Side-chain changes in an antibody Fv against CheW

This site on CheW from Caldicellulosiruptor posed a mixed chemical problem. Its strands carried exposed aliphatic and aromatic side chains, while the neighbouring loops added charges and backbone groups that need polar partners once water is displaced. All structures and binding effects described here were computed, and none of the antibodies was made or assayed.

Target sequence: MEQYLIFRLADEHYGLNVNNIENIEKLMPITRVPHTKEYVKGVINLRGEIVPVIDLREKIGVEKEDFGEETRILIVNWKSEFKVGLIIDEVLDVVYLSKEDFDQATRDRNEFKFSIAKYNGLLINIINLEDVLFEKTEEV

Starting Fv: VH: EVQLVESGGGLVQPGGSLRLSCAASGLTYSDFDMSWVRQAPGKGLEWVSVFDDDGDTSNADSVKGRFTISRDNSKNTLYLQMNSLRAEDTAVYYCARIGFIPELDVWGQGTTVTVSS VL: DIQMTQSPSSLSASVGDRVTITCRASQSITVLLNWYQQKPGKAPKLLIYATVNLKSGVPSRFSGSGSGTDFTLTISSLQPEDFAIYYCQELDSDTPLKTFGPGTKVDIK

Co-folded model of the target and the binder:
């Protein structure tokens, strides 16, 4: 049984293991970096630390909403190797999920494959951070 | 742990050709942009070529038309084809991974190219 | 084109010294600057990205500061393994190929 942050991208629900999440921030000014991927929005100054920020909606290929009051930046660490901010549309809940909450089925979205969990009548697309950040979708 | 290992360097005469290879372990090249950076003896670093994960390439003016960067995803290998080599191309050639900012966060050990009569 | 300069071009220092290296850009690059360390016969390593962020595994004696055109790498207490050449790199050029500074060599006295 592990803790997951449940959040919204457009009209879909996603979950990320809380162990990957250092903090949740409100939207703040982003300094654009020239010649980066469209989903790389730039860098933010997080209390003196400069953190790169990606738009998770653009990365996964969901339809993006305009930024609003509920927009958040998830500050994530991957294996203590690097820190990145993920723009999301809304934080919904923090829940415990056990093995029995997971469906055997997976969901494909563009080049990404998500495990599915059921929670309070919602279908939650479970993100493996490595798979989303590194786009490991090509099979030989 | 991500590692990059270059090979294919050597001694070559002016006007000759050489192909450098960079083998990666611990990641696939489709996850990140990749680059070649060179360093002439006693000189600083020069970014030579970039291969982005969408297949687009960019080359420094000093090597444009002579060098071609390419990637073979099935072999997890980046290449630098060097043609019409000149004495000023003598350098250690590093492959490097380009991060999000972009930063060169992983470097290979380098392979030495010497262009001499 | 963004031109990068570093000063000093070389310096000699003793173990335990505080060392300061500067990097200057020909125009404002905001906070878009990296620092690399290169030991003799070795490949460069990323030390600091985006002016202030230590790469994982980099000792806390290293720090970066600055914005705009003037940037500083500081080693608070020099260790024997810190004798190397230090390069800055701008990230603001409107091209895929970004510019390195010419390097600063740090030698043992």
């Amino acid at each position: 049984m592990e803790q997951y942050l449940i959040f919204r991208l457009a009209d879909e629900h996603y979950g990320l293991n809380v162990n990957n999440i250092e903090n949740i921030e409100k939207l703040m000014p982003i300094t654009r970096v020239p010649h980066t991927k469209e989903y790389v929005k730039g860098v933010i100054n997080l209390r003196g630390e400069i953190v790169p920020v990606i738009d998770l909606r653009e990365k996964i290929g969901v339809e993006k909403e305009d930024f609003g009051e509920e927009t958040r930046i998830l500050i994530v660490n991957w294996k203590s190797e690097f820190k990145v901010g993920l723009i999301i549309d809304e934080v919904l809940d923090v829940v415990y999920l056990s093995k029995e909450d997971f469906d055997q089925a997976t969901r494909d979205r563009n080049e990404f494959k998500f495990s599915i969990a059921k929670y309070n009548g919602l279908l939650i697309n479970i993100i493996n951070l490595e798979d989303v950040l590194f786009e490991k979708t090509e099979e030989v | 742990e991500v590692q990059l290992v270059e090979s294919g360097g050597g001694l070559v005469q002016p006007g000759g050709s050489l192909r450098l290879s960079c083998a990666a372990s611990g990641l696939t090249y489709s996850d990140f942009d990749m680059s070649w950076v060179r360093q002439a003896p006693g000189k600083g670093l020069e970014w030579v070529s970039v291969f982005d994960d969408d297949g687009d390439t960019s080359n420094a003016d000093s090597v444009k038309g002579r060098f071609t960067i390419s990637r073979d995803n099935s072999k997890n290998t980046l290449y630098l084809q060097m043609n019409s080599l000149r004495a000023e191309d003598t350098a250690v050639y590093y492959c490097a991974r380009i991060g999000f900012i972009p930063e060169l966060d992983v470097w290979g050990q380098g392979t030495t190219v010497t262009v001499s009569s | 084109d963004i031109q990068m300069t570093q000063s000093p071009s070389s310096l000699s220092a003793s173990v335990g010294d505080r060392v300061t290296i500067t990097c200057r850009a020909s125009q404002s690059i905001t906070v878009l600057l990296n620092w690399y360390q290169q030991k003799p016969g070795k490949a460069p390593k990323l030390l600091i990205y985006a002016t202030v962020n230590l790469k994982s595994g980099v000792p806390s004696r290293f720090s970066g500061s600055g914005s705009g055109t003037d940037f500083t790498l500081t080693i608070s207490s020099l260790q024997p393994e810190d004798f190397a050449i230090y390069y800055c790199q701008e990230l603001d050029s409107d091209t895929p190929l970004k510019t390195f500074g010419p390097g600063t060599k740090v030698d043992i006295k």

Numbering is sequential along each chain. Binder residues are marked VH or VL, and unmarked residues belong to CheW.

In the starting model, VH D33, VH D53 and VH D54 formed salt bridges with K37. VH D31 and VH F32 lay against F134, VH F100 against F82, and VH I101 against P52, while the VL loops covered V33, H35, E49 and I50. Each mutant was compared with its parent, the best design up to that point.

The first change, VH G99F in CDR-H3, was predicted to be advantageous. Glycine had made no lasting contact, whereas the new ring lay against F82 and F134, probably burying more of this aromatic surface. VH I101 also reached V43, although VH D31 left F134. This mutant became the parent.

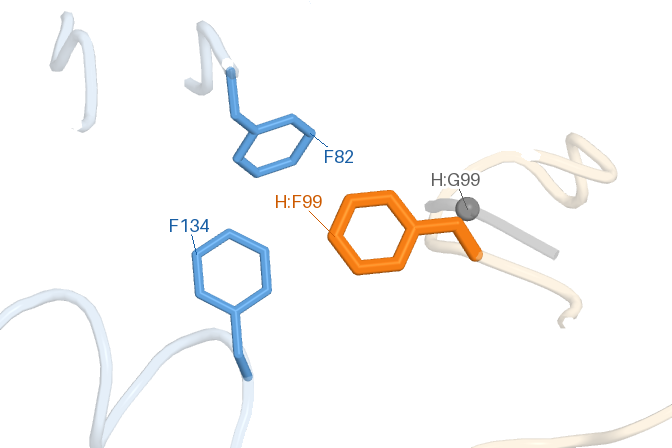
VH G99F beside F82 and F134, with the old residue gray, the new one orange and target residues blue. Throughout, dashed lines are the polar contacts of just the one model drawn; the description keeps to bonds found in a majority of the models.

With VL L32F, A50L, S93G and D94L, spread over all three VL loops, predicted affinity fell. VL F32 added V43 to its V33 contact, VL L50 added P52 to I50, and VL L94 kept the backbone hydrogen bond to H35. Despite further gains at S80 and V84, VH I101 lost V43, VL T30 lost T31, and VL K98 lost a hydrogen bond to the P34 backbone. The larger side chains may have displaced their neighbours.

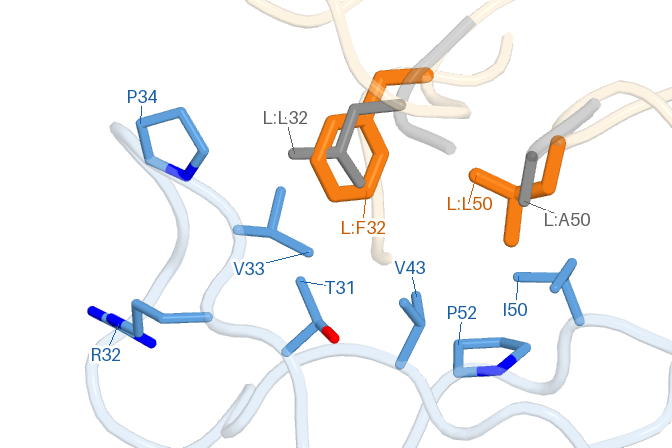
VL L32F and A50L among target residues including V33, V43, I50 and P52.

Combining VH D52Y and I101F with VL L32V and S93G weakened the modelled interaction. In CDR-H2, tyrosine gave up the parent's salt bridge between VH D52 and K37 and found no stable partner. VH F101 added F82, VL V32 still met V33, and the VL G93 backbone bonded to H35, but the VL T30 and VL K98 contacts disappeared again. The extra aromatic packing apparently did not cover these losses.

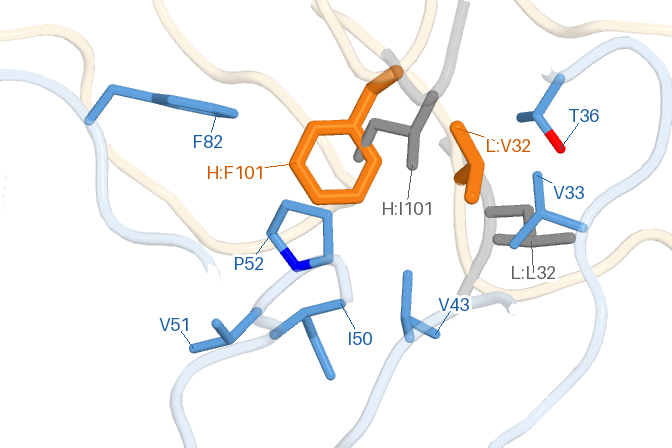
VH I101F and VL L32V near V33, V43, P52 and F82.

VH D31K and D52Y together with VL L91F and S93G were predicted to be damaging. VH K31 rested against E135 as the aspartate had, without forming a salt bridge. VL F91 settled against V33, but VH Y52 only grazed K37 and VL K98 lost its bond to P34. VL S93G had again accompanied that loss, suggesting that glycine loosened CDR-L3, though it was never examined alone.

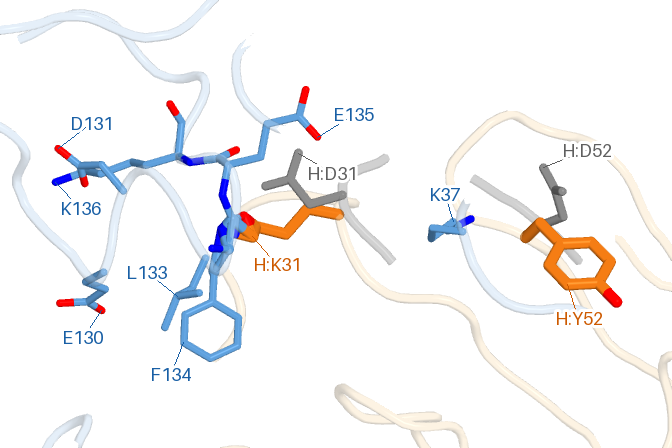
VH D31K and D52Y with K37, F134, E135 and K136.

The next mutant carried VH D53Y and F99L with VL T95A and P96I, and its predicted affinity fell. It could not be placed reliably on CheW, so its contacts were unknown. The changes removed a carboxylate paired with K37, the ring against F82 and F134, and a proline against H35, and their effects could not be separated.

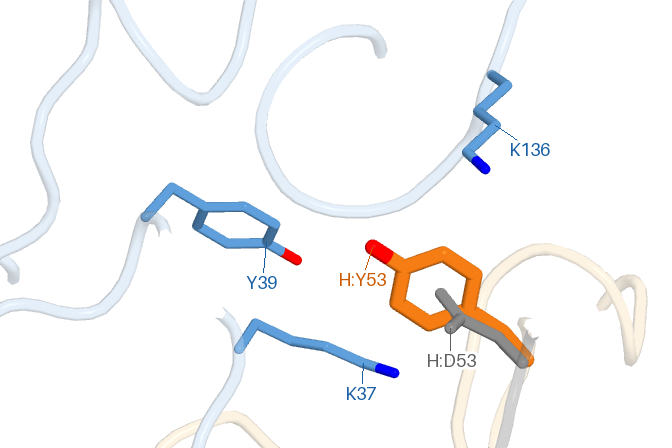
VH D53Y, laid onto the parent's pose, near K37, Y39 and K136.

For VH G26N with VL L32K, N53Q and P96H, the modelled interaction became far weaker. No dependable binding geometry emerged. In the parent, VL L32 had covered V33 and VL N53 had hydrogen-bonded to the I50 backbone. A charge beside valine and a longer amide at a distance-sensitive bond were both plausible liabilities.

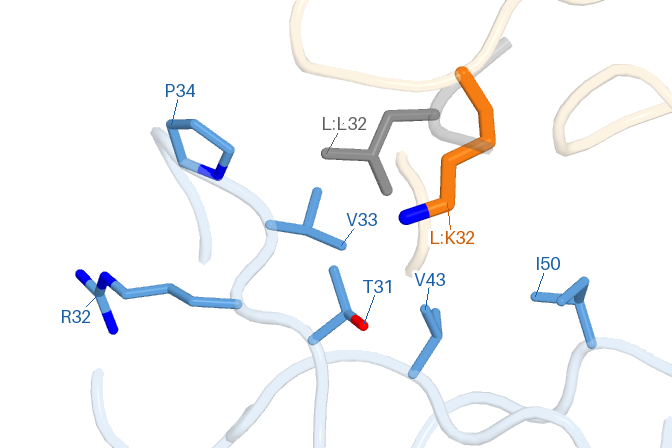
VL L32K among T31, V33, P34, V43 and I50.

The CDR-H2 pair VH D52E and S58Y was predicted to be tolerated. Glutamate exchanged the K37 salt bridge for a hydrogen bond to H35, and tyrosine both leaned on and hydrogen-bonded to H35, where serine had made no regular contact. Meanwhile VL D94 lost its own bond to H35 and VH I101 lost V43. Gains and losses seemed to cancel, and the parent was kept.

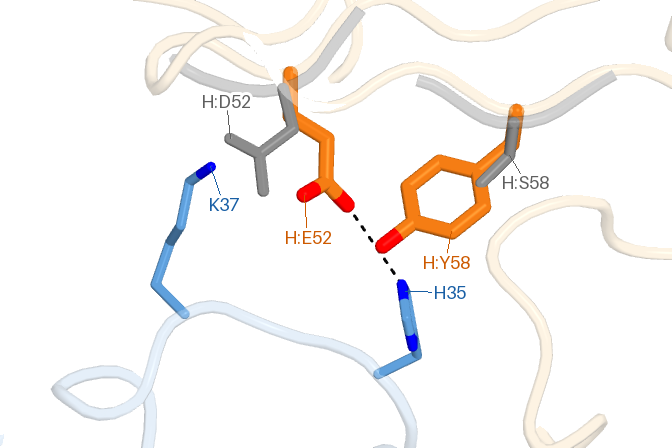
VH D52E and S58Y beside H35 and K37.

On its own, VL P96A in CDR-L3 left predicted affinity about level. Proline had rested against H35 and alanine merely brushed it, suggesting that neither this packing nor the rigidity of the ring mattered much. The parent stayed as it was.

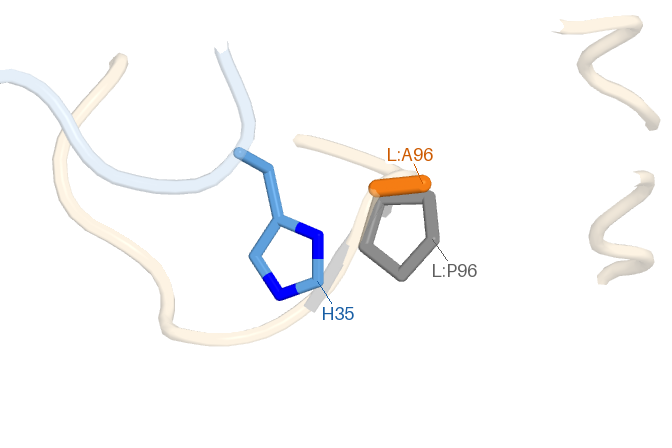
VL P96A next to H35.

In CDR-H3, VH F100L with I101Q was predicted to be severely damaging. The mutant had no reliable placement, but in the parent VH F100 had covered F82 and VH I101 had covered V43 and P52. A polar amide over this nonpolar patch was a likely cost, although the leucine could also have contributed.

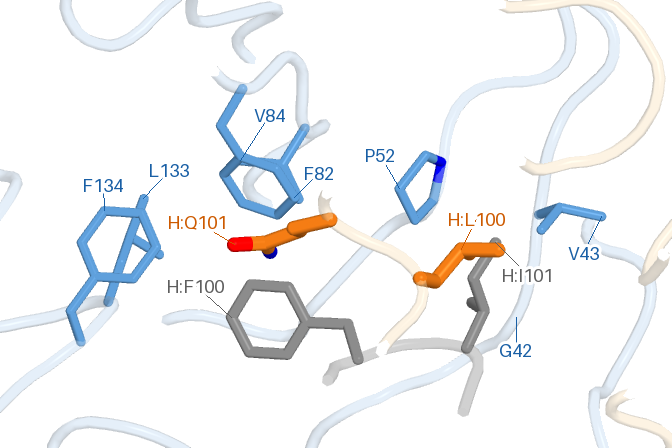
VH F100L and I101Q, superimposed on the parent's pose, near V43, P52, F82 and F134.

VL D92N, in CDR-L3, made little difference to the modelled interaction. The neutral amide sat more fully against P34 than the carboxylate had, and VH D31 regained F134. The charge therefore appeared dispensable, but the added contacts brought no clear benefit and the change was not adopted.

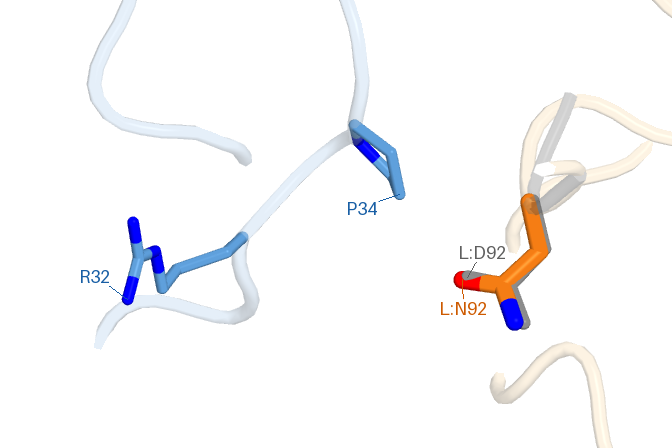
VL D92N with R32 and P34.

The single change VH F99T was predicted to be damaging. Threonine still met F82 but no longer reached F134, and VL S56 came away from E81. VH D31 returned to F134 without making up the difference. With both glycine and threonine faring worse than phenylalanine, this position seemed to need a side chain that could span the two target rings.

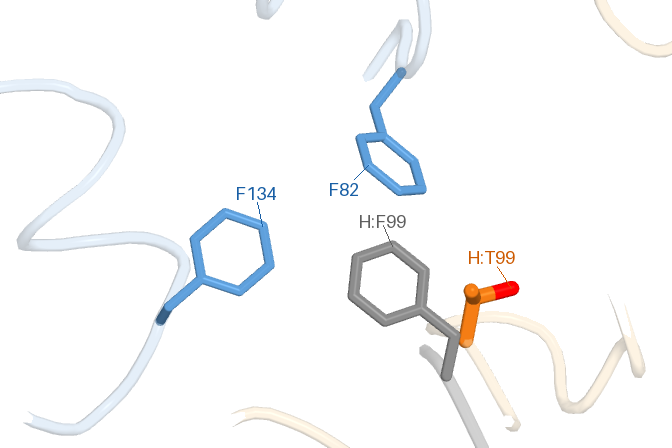
VH F99T beside F82 and F134.

When VH F100I was paired with VL D94E, predicted affinity rose. VH F100 had engaged only F82, while the branched isoleucine fitted against P52, F82 and F134. VL E94, one methylene longer than aspartate, kept the backbone bond to H35, lay along P34 and reached R32 in a salt bridge. Elsewhere VH R97 paired with E135 as VH D31 left it, and VH F99 met W78. Either change could have supplied the gain, and both passed into the new parent.

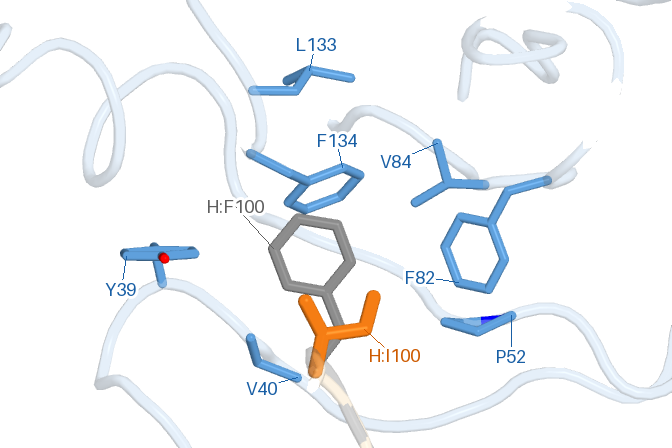
VH F100I among V40, P52, F82 and F134.

VH Y29I, D53N and R97G with VL L91V sent predicted affinity sharply down. No trustworthy complex was obtained. In the parent, VH D53 and VH R97 had formed salt bridges with K37 and E135 respectively, while VH Y29 and VL L91 had little or no contact. Lost charge pairing or altered support for the loops could have been responsible.

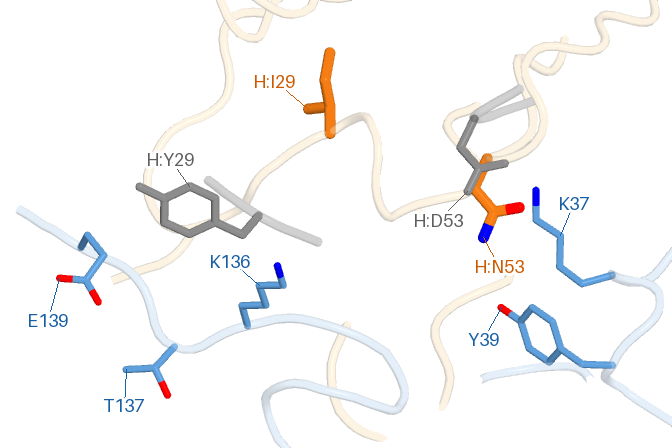
VH D53N and Y29I, laid onto the parent's pose, near K37, Y39 and K136.

With VH Y29L and VL E94D, T95S and P96A, the modelled interaction got much weaker. The shorter VL D94 lost R32, P34 and the backbone bond to H35, and all three changed VL residues only skimmed H35. VH R97 lost E135, and VH I100 traded F82 for V40. Since VL P96A had been tolerated alone, the shortened acid was a likelier cause, though VH L29, without lasting contacts of its own, may have reshaped CDR-H1.

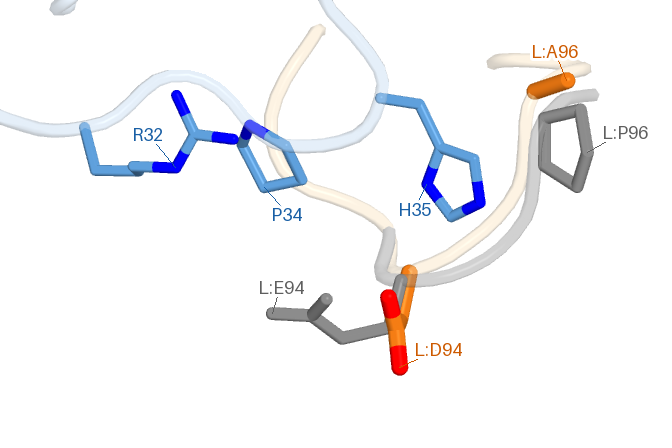
VL E94D and P96A beside R32, P34 and H35.

VH Y29H combined with VL S56Y, D92Y and T95V was predicted to be damaging. VL Y56 added S80 to its E81 contact, while the other changed residues stayed marginal to the interface. VH R97 lost E135, VH D31 came close to that like-charged glutamate, and VH I100 gave up P52 and F82 for V40. Every replacement of VH Y29 had appeared in a poorer mutant, hinting at a structural role, though none was isolated.

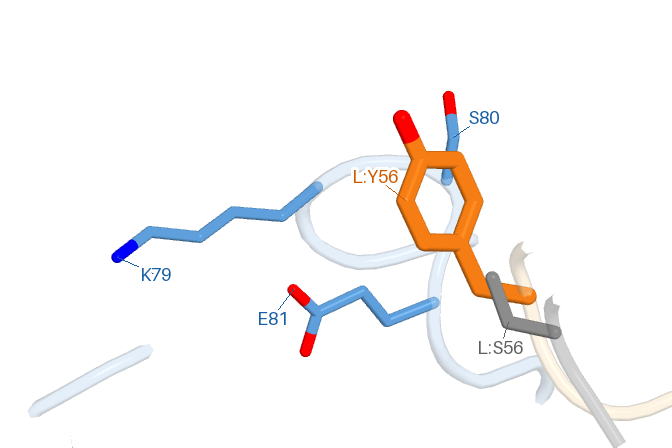
VL S56Y next to K79, S80 and E81.

For VH D31N, S58Y and P102N with VL P96A, the modelled interaction got stronger. VH P102 had only grazed V33, whereas asparagine, which can donate hydrogen bonds, bonded to the backbone of P34 and H35. VH Y58 and VL A96 lay against H35, VH N31 stayed peripheral, and VH I101 gained V33. The VH R97 salt bridge and the VL E94 bond to H35 were lost. The new backbone bonds offered a plausible but unproven explanation, and all four changes entered the parent.

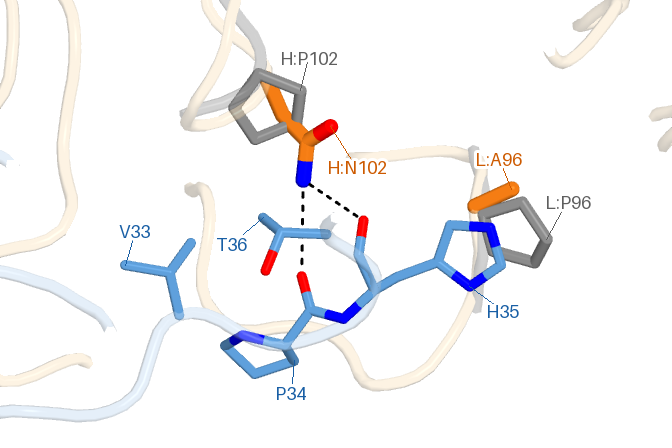
VH P102N and VL P96A along V33, P34, H35 and T36.

After VH D33N, I100Q and E103R with VL V52A, predicted affinity fell steeply. VH N33 reduced a K37 salt bridge to a hydrogen bond, and VH Q100 made only glancing contacts where isoleucine had covered V40, F82 and F134. VH R103 found no firm partner, VL A52 fell short of I50, VH F32 left F134, and VH D53 approached the like-charged E135. Both packing and charge pairing appeared to suffer.

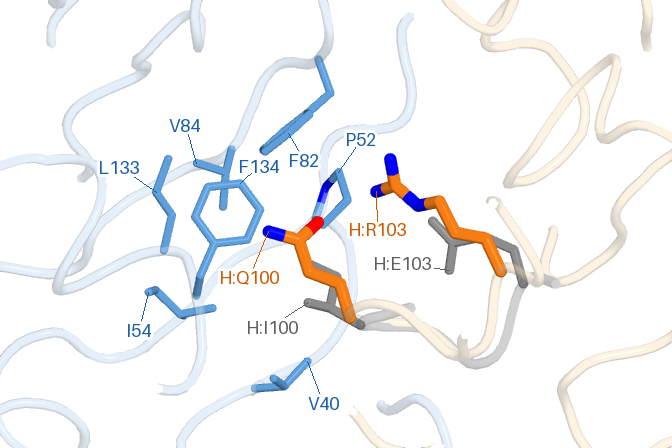
VH I100Q and E103R near V40, P52, F82 and F134.

The best design therefore carried VH D31N, S58Y, G99F, F100I and P102N with VL D94E and P96A. It was predicted to be far better than the starting Fv, with moderate confidence in the modelled interface.

Final Fv: VH: EVQLVESGGGLVQPGGSLRLSCAASGLTYSNFDMSWVRQAPGKGLEWVSVFDDDGDTYNADSVKGRFTISRDNSKNTLYLQMNSLRAEDTAVYYCARIFIINELDVWGQGTTVTVSS VL: DIQMTQSPSSLSASVGDRVTITCRASQSITVLLNWYQQKPGKAPKLLIYATVNLKSGVPSRFSGSGSGTDFTLTISSLQPEDFAIYYCQELDSETALKTFGPGTKVDIK

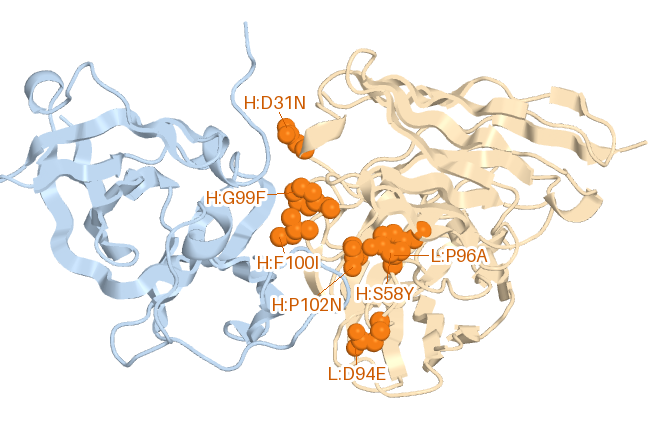
The final complex, with CheW pale blue, the Fv pale orange and the side chains that differ from the start as orange spheres.

Overall, the predictions favored a nonpolar CDR-H3 centre, with phenylalanine at VH 99 spanning F82 and F134, isoleucine at VH 100 against those rings and V40, and isoleucine at VH 101 over V33, V43 and P52. Only the first preference rested on single changes. Alongside, they favored keeping VH F32 on F134, VL L32 on V33, and small aliphatic residues at VL 31, 50 and 52 around I50.

At the rim, the predictions favored aspartates at VH 33 and 53 for K37, a glutamate at VL 94 long enough to reach R32, and asparagines at VH 102 and VL 53 for the target backbone, with tyrosine at VH 58 accommodated against H35. Mostly through combined changes, they argued against polar side chains at VH 99 to 101, tyrosine in place of the acids near K37, lysine at VL 32, glycine at VL 93, replacing VH Y29, and added bulk that gained contacts at its neighbours' expense.